The target is a bacterial bis(5'-adenosyl)-triphosphatase.

Target sequence: MATVFERIIAGELPCAKVYEDDRVFAFMDAGQVNPGHVIVASKAPYETLMDADEATAAALMTAAWRIARAVEAAFAPAGMTVLQANRAAGWQTVPHLHLHVLPRHADDGVELVWPRKEPGLEKLRELAARIRL

Starting design, an 84-residue minibinder: SSAEERFMAYVREKYPPQAEPFESLLQKFREARASGDPSAAEKAKELMLMEAAQYDNEHVDLLLEALREEEARSGDSSFRRFRR

Predicted starting complex, target first:
């Protein structure tokens, strides 16, 4: 089944387009929690970052970078959050690979908070050793 | 009405903060249709679809059913393809 972003990219659902190339389609988030919030989506219907080929992952971040600079120039936000979520546990709501370019302001109601633990350096090195690149 | 009730029940369950905005937009759509302002009705429909399209297919499809049901009451069933 086509995702809602596939339907937007195909022109079947409305959007305010910001940018498009062979791999990337970017459009305004409808909610505009802060003015200038942009969604940067892969044209290929990858679900997660881990599914994407390297060229698509690179193209998404490059587009997000260009868009973030343009958003900064246009809206002068106090800060910027660029984020990408994968699967429900990661807070992905649309199962179609996309980044958010989200302008930020003090007290804007957007919270990015997680509990901290103190495992210590030995445990951190053990965890790092499990990541095979 | 029935399709609208299913749509609003879905919104209230899945994304409660969006219920009031969608209720407001649906009311604006009905008012524009009642006043015979097709441009305002089309804009309200476009806004609702744009918002729903950033959630999931169930939001969109239930909304489309609700819009078609409302338009059928006046015999007007229209939808435009969008791309920008």
């Amino acid at each position: 089944m086509a995702t809602v972003f596939e339907r937007i990219i195909a022109g079947e659902l409305p959007c305010a387009k910001v940018y498009e190339d062979d791999r990337v389609f970017a459009f305004m988030d409808a909610g505009q929690v802060n003015p200038g919030h942009v969604i940067v989506a892969s044209k290929a219907p990858y679900e997660t970052l881990m599914d994407a080929d390297e060229a698509t992952a690179a193209a998404l971040m490059t587009a997000a970078w260009r868009i973030a600079r343009a958003v900064e120039a246009a809206f002068a936000p106090a800060g910027m959050t660029v984020l990408q979520a994968n699967r429900a546990a990661g807070w992905q709501t649309v199962p179609h690979l996309h980044l958010h370019v989200l302008p930020r302001h003090a007290d804007d109601g957007v919270e990015l908070v997680w509990p901290r633990k103190e495992p210590g350096l030995e445990k951190l090195r053990e965890l790092a050793a499990r990541i095979r690149l | 009405s029935s399709a609208e009730e299913r749509f609003m029940a879905y919104v209230r369950e899945k994304y409660p903060p969006q219920a009031e905005p969608f209720e407001s937009l649906l009311q604006k759509f009905r008012e524009a249709r009642a006043s015979g302002d097709p441009s305002a009705a089309e804009k309200a429909k476009e806004l609702m679809l744009m918002e729903a399209a950033q959630y999931d297919n169930e939001h969109v499809d239930l909304l489309l059913e609700a819009l078609r049901e409302e338009e059928a009451r006046s015999g007007d069933s229209s939808f435009r393809r969008f791309r920008r």

All structures and outcomes here are computed rather than measured, with each effect judged by comparing predicted interfaces.

The first mutant changes the binder from L to F at position 49, in helix 3, and from R to Y at position 84, at the end of the tail. The result is a predicted loss. F49 rests on target P14 as the leucine does, while Y84 trades a backbone hydrogen bond to target K17 for packing against target L13 and P14. Binder F82 loses its hold on those two residues and its backbone hydrogen bond with target G11. The tyrosine may be displacing F82, though the edits cannot be judged separately.

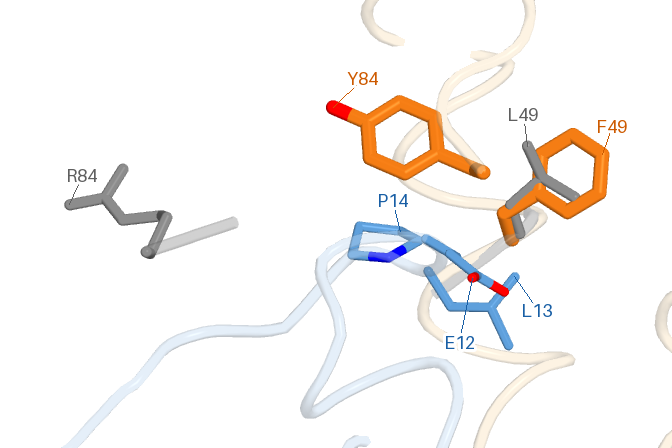
L to F at position 49 and R to Y at position 84 near target E12, L13 and P14, with the old binder laid onto the new pose, old side chains gray, new ones orange and target residues blue. Throughout, dashed lines are the polar contacts of just the one model drawn; the text follows the consensus of the predictions, so the two can differ.

Pairing D to Y at position 61, in helix 4, with F to Y at position 82, in the tail, gives a large predicted loss. In the starting design, D61 forms a salt bridge with target R7 and F82 lies against target L13 and P14. The mutant cannot be placed reliably on the target. Removing the charge that faces R7 is a plausible cause, but this pair does not isolate it.

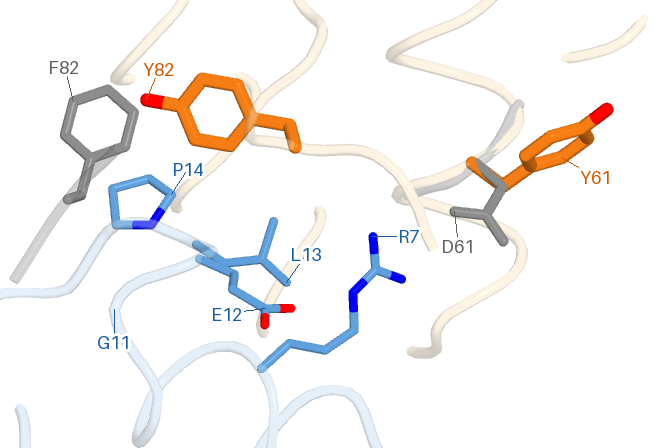
D to Y at position 61 and F to Y at position 82, laid onto the earlier design's pose, with target R7, G11, L13 and P14.

R to P at position 81, also in the tail, leaves the prediction about the same. The arginine only grazes target A10, G11 and E12, and the proline makes no consistent contact. Binder Q54 loses its packing against target F27, and binder F82 its backbone bond with target G11, at little apparent cost. The edit is not kept.

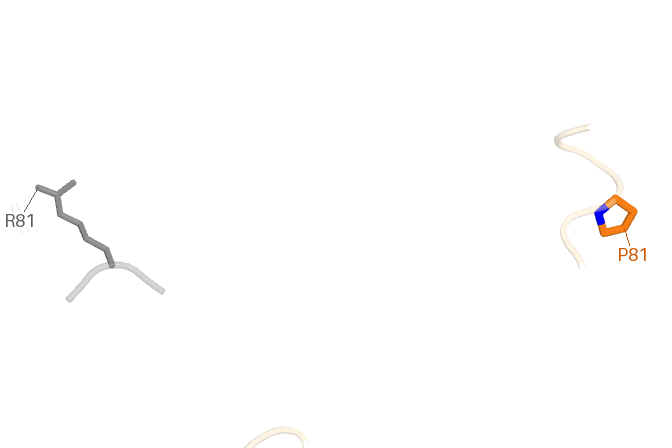
R to P at position 81, with the old binder laid onto the new pose.

Two edits in helix 3, M to W at position 50 and Q to Y at position 54, bring a large predicted loss. M50 lies against target P14 and C15. Q54 fits against target F27, D29 and A30 and hydrogen bonds to the backbone of M28 and A30. With the two aromatics, no dependable binding mode emerges. The rings may be too bulky here, and tyrosine cannot reproduce the bonding pattern of an amide, but either edit could be responsible.

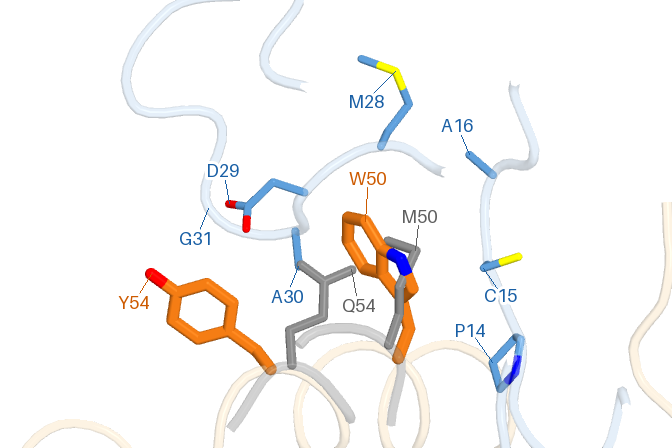
M to W at position 50 and Q to Y at position 54, with target P14, C15, M28, D29 and A30.

The next mutant has D to K at position 56, in the loop joining helices 3 and 4, and shows a large predicted loss. The aspartate only brushes target V4, so its contacts do not explain why the lysine version has no convincing placement. The charge reversal may be unfavorable, or the aspartate may help shape the loop.

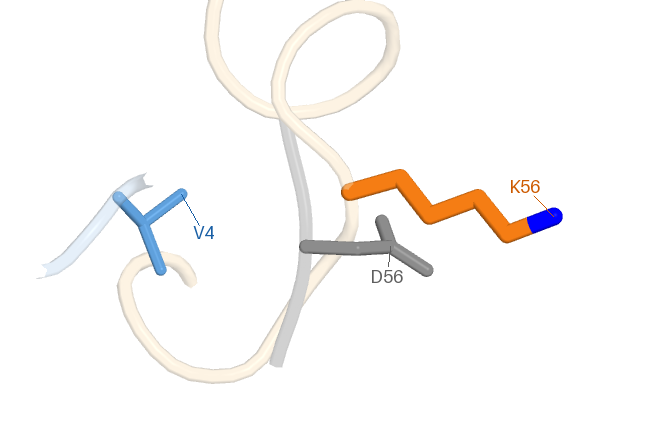
D to K at position 56, beside target V4.

With D to E at position 61, predicted binding is essentially unchanged. Glutamate keeps the salt bridge to target R7, which suggests that this pairing tolerates an extra methylene as long as the charge remains. Elsewhere, binder F82 loses its packing against target L13. The starting design remains the best design so far.

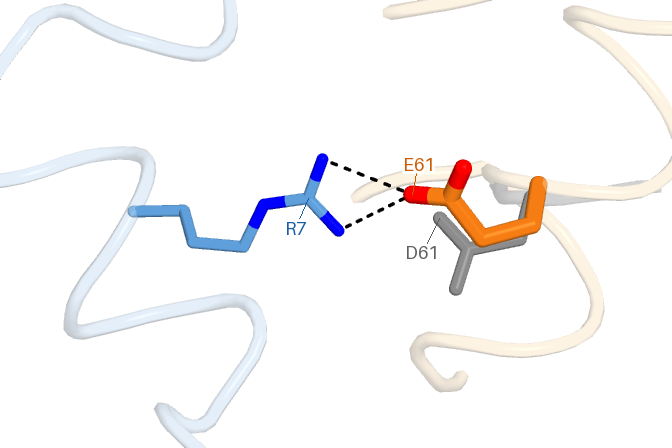
D to E at position 61, with target R7.

V to N at position 60, in helix 4, produces a large predicted loss. The valine sits against target L13, a match of two nonpolar side chains, while the mutant's position on the target is uncertain. An amide here would probably have to give up water without finding a hydrogen-bond partner on the leucine side chain.

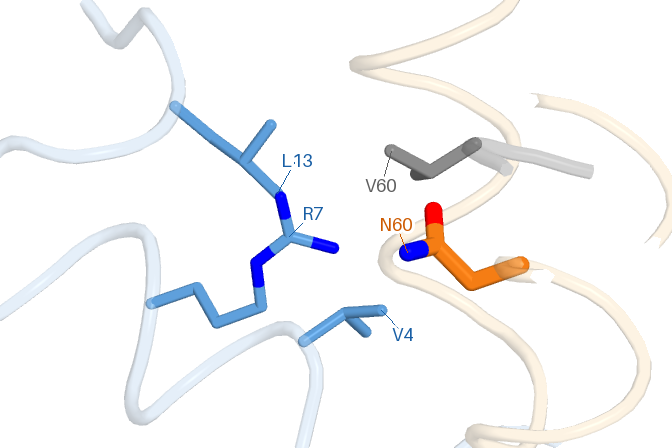
V to N at position 60, with target V4, R7 and L13.

Combining N to D at position 57, at the start of helix 4, with F to E at position 82 leads to a large predicted loss. N57 hydrogen bonds to target R7 and to the backbone of target A2, and F82 covers target L13 and P14. The mutant yields no trustworthy complex. Aspartate lacks the amide's hydrogen-bond donor, and glutamate brings a charge to a nonpolar patch, so both are possible causes.

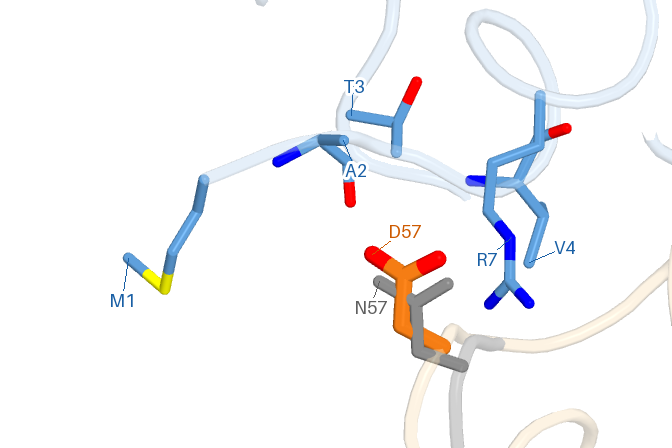
N to D at position 57, with target A2, T3, V4 and R7.

For A to I at position 53, in helix 3, together with D to E at position 61, the predicted loss is large. Before the edits, A53 nestles against target I8 and L13 and D61 pairs with target R7; afterward, no contacts can be assigned with confidence. Since the glutamate is neutral on its own, the isoleucine is the likely cause. Its branched side chain may need more room than this spot offers.

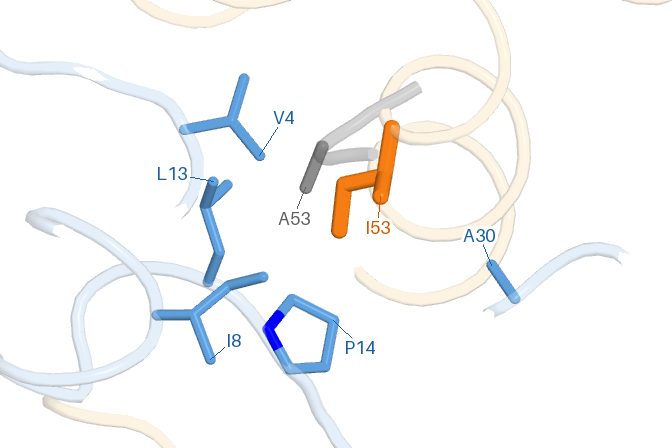
A to I at position 53, with target V4, I8, L13, P14 and A30.

A to Y at position 53 with N to W at position 57 also gives a large predicted loss. Big rings replace both the methyl group against target I8 and L13 and the amide that bonds to target A2 and R7, and the binder finds no clear seat. Crowding at position 53 would fit the isoleucine result, although losing the asparagine could matter as much.

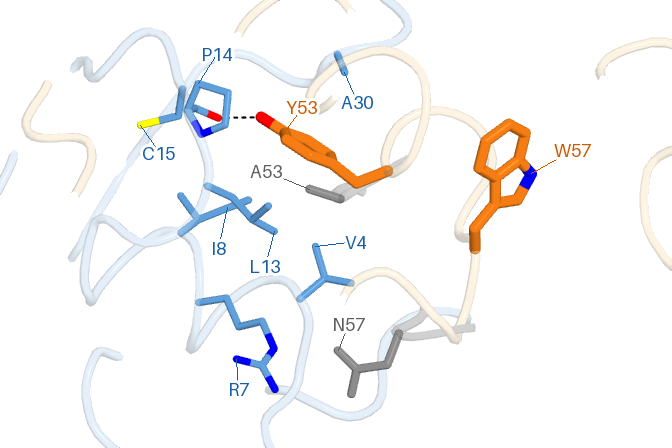
A to Y at position 53 and N to W at position 57, with target V4, R7, I8 and L13.

A to G at position 53 with F to Y at position 82 gives a predicted gain. Where alanine packs against target I8 and L13, glycine only skims them and V4. Y82 keeps the contacts of the phenylalanine, lying on target L13 and P14 with a backbone-to-backbone hydrogen bond to G11. No new interaction accounts for the gain. Removing the methyl may let helix 3 settle more comfortably, but neither edit can be credited alone. Both are carried forward in the new best design so far. The tolerance for Y82 also points to the tyrosine at position 61 as the likelier problem in the second mutant.

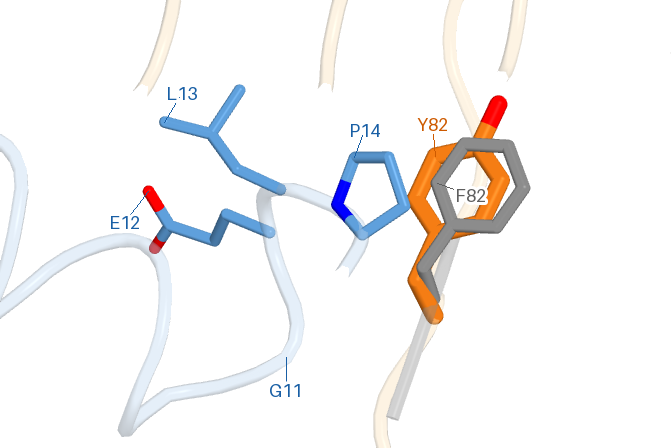
F to Y at position 82, with target G11, E12, L13 and P14.

On this background, G to A at position 53 plus R to L at position 83, in the tail, results in a predicted loss. Alanine regains its packing against target I8 and L13. R83 lies against target I9 and G11, hydrogen bonds to the I9 backbone and forms a salt bridge with target E20, although it also sits near the like charge of target K43. The leucine makes no lasting contact. The loss could reflect those missing interactions, the restored methyl, or both.

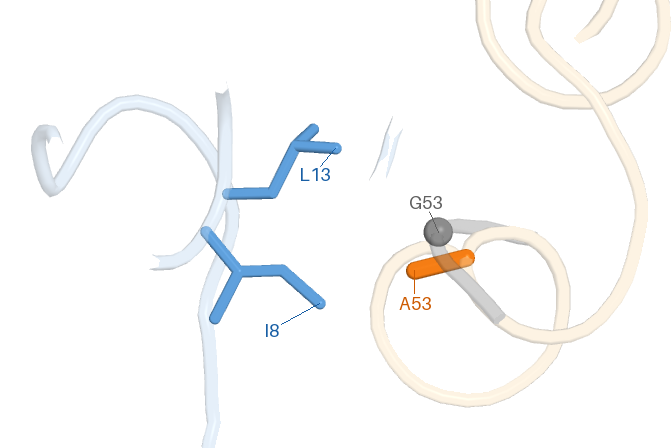
G to A at position 53, with target I8 and L13.

E to H at position 51, in helix 3, makes no appreciable difference to the prediction. The glutamate hardly reaches target A30, whereas the histidine packs against it. This added contact appears to bring no net benefit, and the glutamate stays.

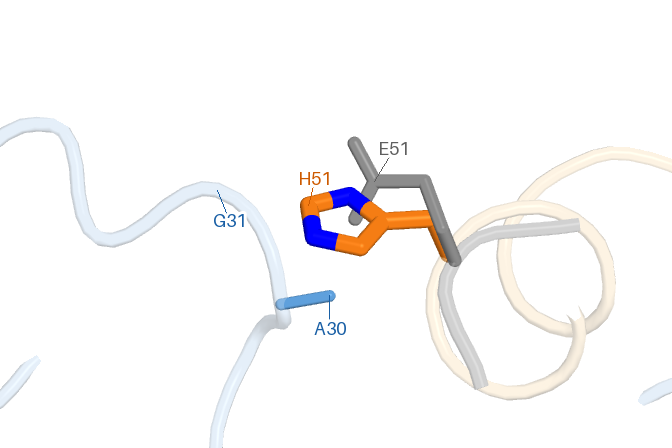
E to H at position 51, with target A30 and G31.

Changing D to A at position 56 causes a large predicted loss. Both side chains make only glancing contact with target V4. Elsewhere, binder N57 gains packing against V4 and binder E46 loses packing against target P14, shifts that seem too small to explain the result. Because neutral alanine and positive lysine both fare badly, the absence of aspartate is probably what matters. Aspartate often caps the start of a helix by accepting hydrogen bonds from its backbone, and it may do so here for helix 4, steadying the residues that face the target.

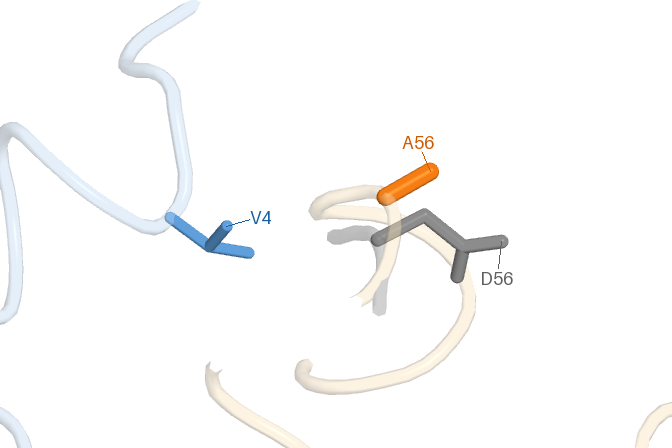
D to A at position 56, beside target V4.

Y to M at position 55, at the end of helix 3, yields a predicted gain. The tyrosine lightly touches target V4, T93 and V94, and the methionine is just as marginal against V4 and V94. The new packing appears at its neighbors: binder M50 now meets target A30, and binder N57 meets target V4. A slimmer, more flexible side chain may let this part of the binder fit more closely. The edit joins G53 and Y82 in the best design so far.

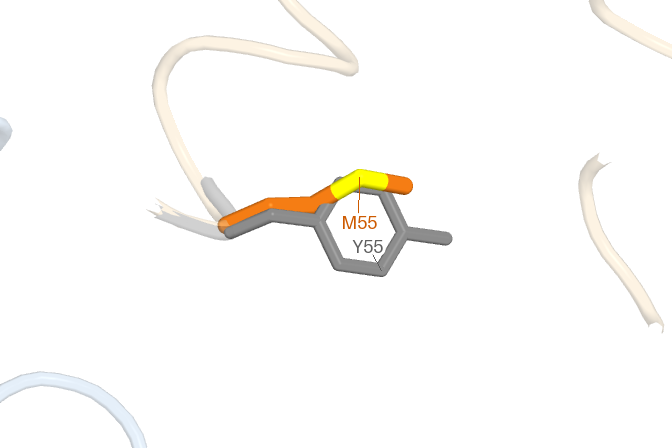
Y to M at position 55, with no target residue near enough to be drawn.

With M55 in place, E to H at position 51 again leaves predicted binding about level. As before, histidine turns a faint touch on target A30 into packing. The same outcome on two backgrounds suggests that this contact adds little, and the edit is not adopted.

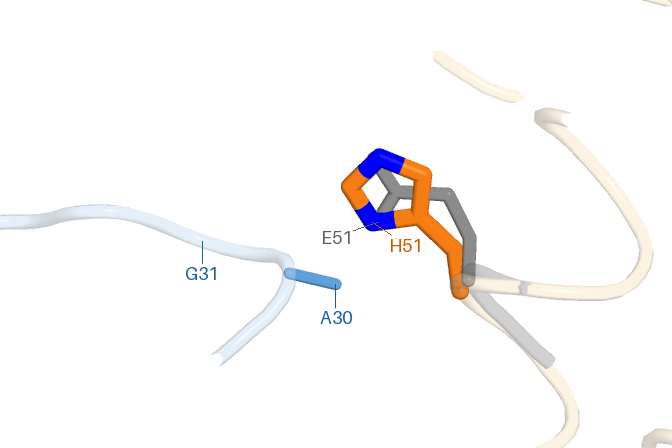
E to H at position 51, near target A30 and G31.

E to K at position 42, earlier in helix 3, is neutral in the prediction. Neither side chain has a persistent contact with the target, which probably explains why the charge can be reversed so freely. The glutamate is retained.

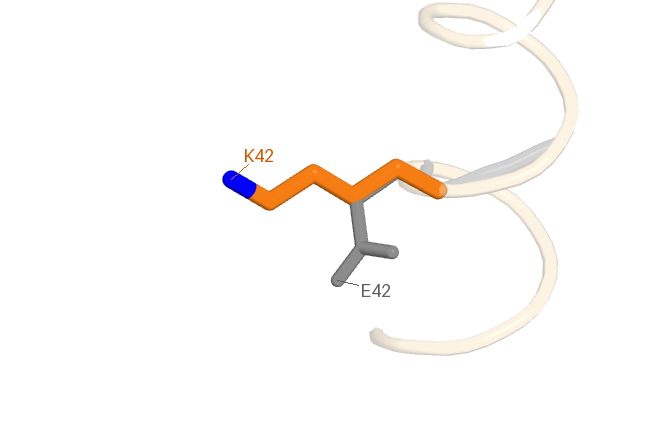
E to K at position 42, with no target residue close enough to show.

The best design overall carries A to G at position 53, Y to M at position 55 and F to Y at position 82. It shows a large predicted gain over the starting design, and its interface is modelled with confidence.

Final design: SSAEERFMAYVREKYPPQAEPFESLLQKFREARASGDPSAAEKAKELMLMEAGQMDNEHVDLLLEALREEEARSGDSSFRRYRR

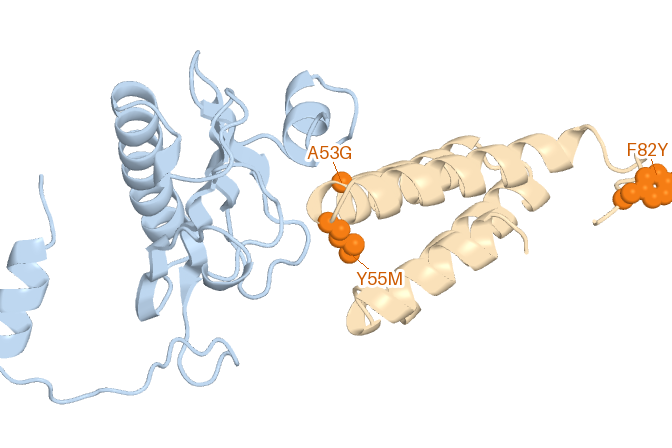
The whole final complex, with the target pale blue, the binder pale orange and the side chains that differ from the start as orange spheres.

The predictions favor a binder that meets this target with moderate-sized nonpolar side chains and a few well-placed polar ones. On helix 3, L49 and M50 cover target P14, with M50 also reaching A30, while the amide of Q54 bonds to the target backbone at M28 and A30. On helix 4, N57 bonds to target A2 and R7 and packs against V4, nonpolar V60 lies against R7 and L13, and an acid at position 61, either D or E, pairs with R7. The case for the side chains at positions 49, 50, 54 and 57 rests on their contacts and on paired edits, so it is less direct.

Binder positions with little contact matter too. The predictions favor a very small residue at 53, methionine over tyrosine at 55, and aspartate at 56. In the tail, an aromatic at 82 and arginine at 83 are reasonable to keep, though neither is tested alone or appears among the final design's main contacts. Positions 42, 51 and 81 accept the edits tried without benefit. The changes to avoid are added bulk at 53, a polar side chain such as asparagine at 60, and replacement of D56. With less certainty, the same goes for large aromatics at 50, 54 and 57 and for removing the negative charge that faces target R7.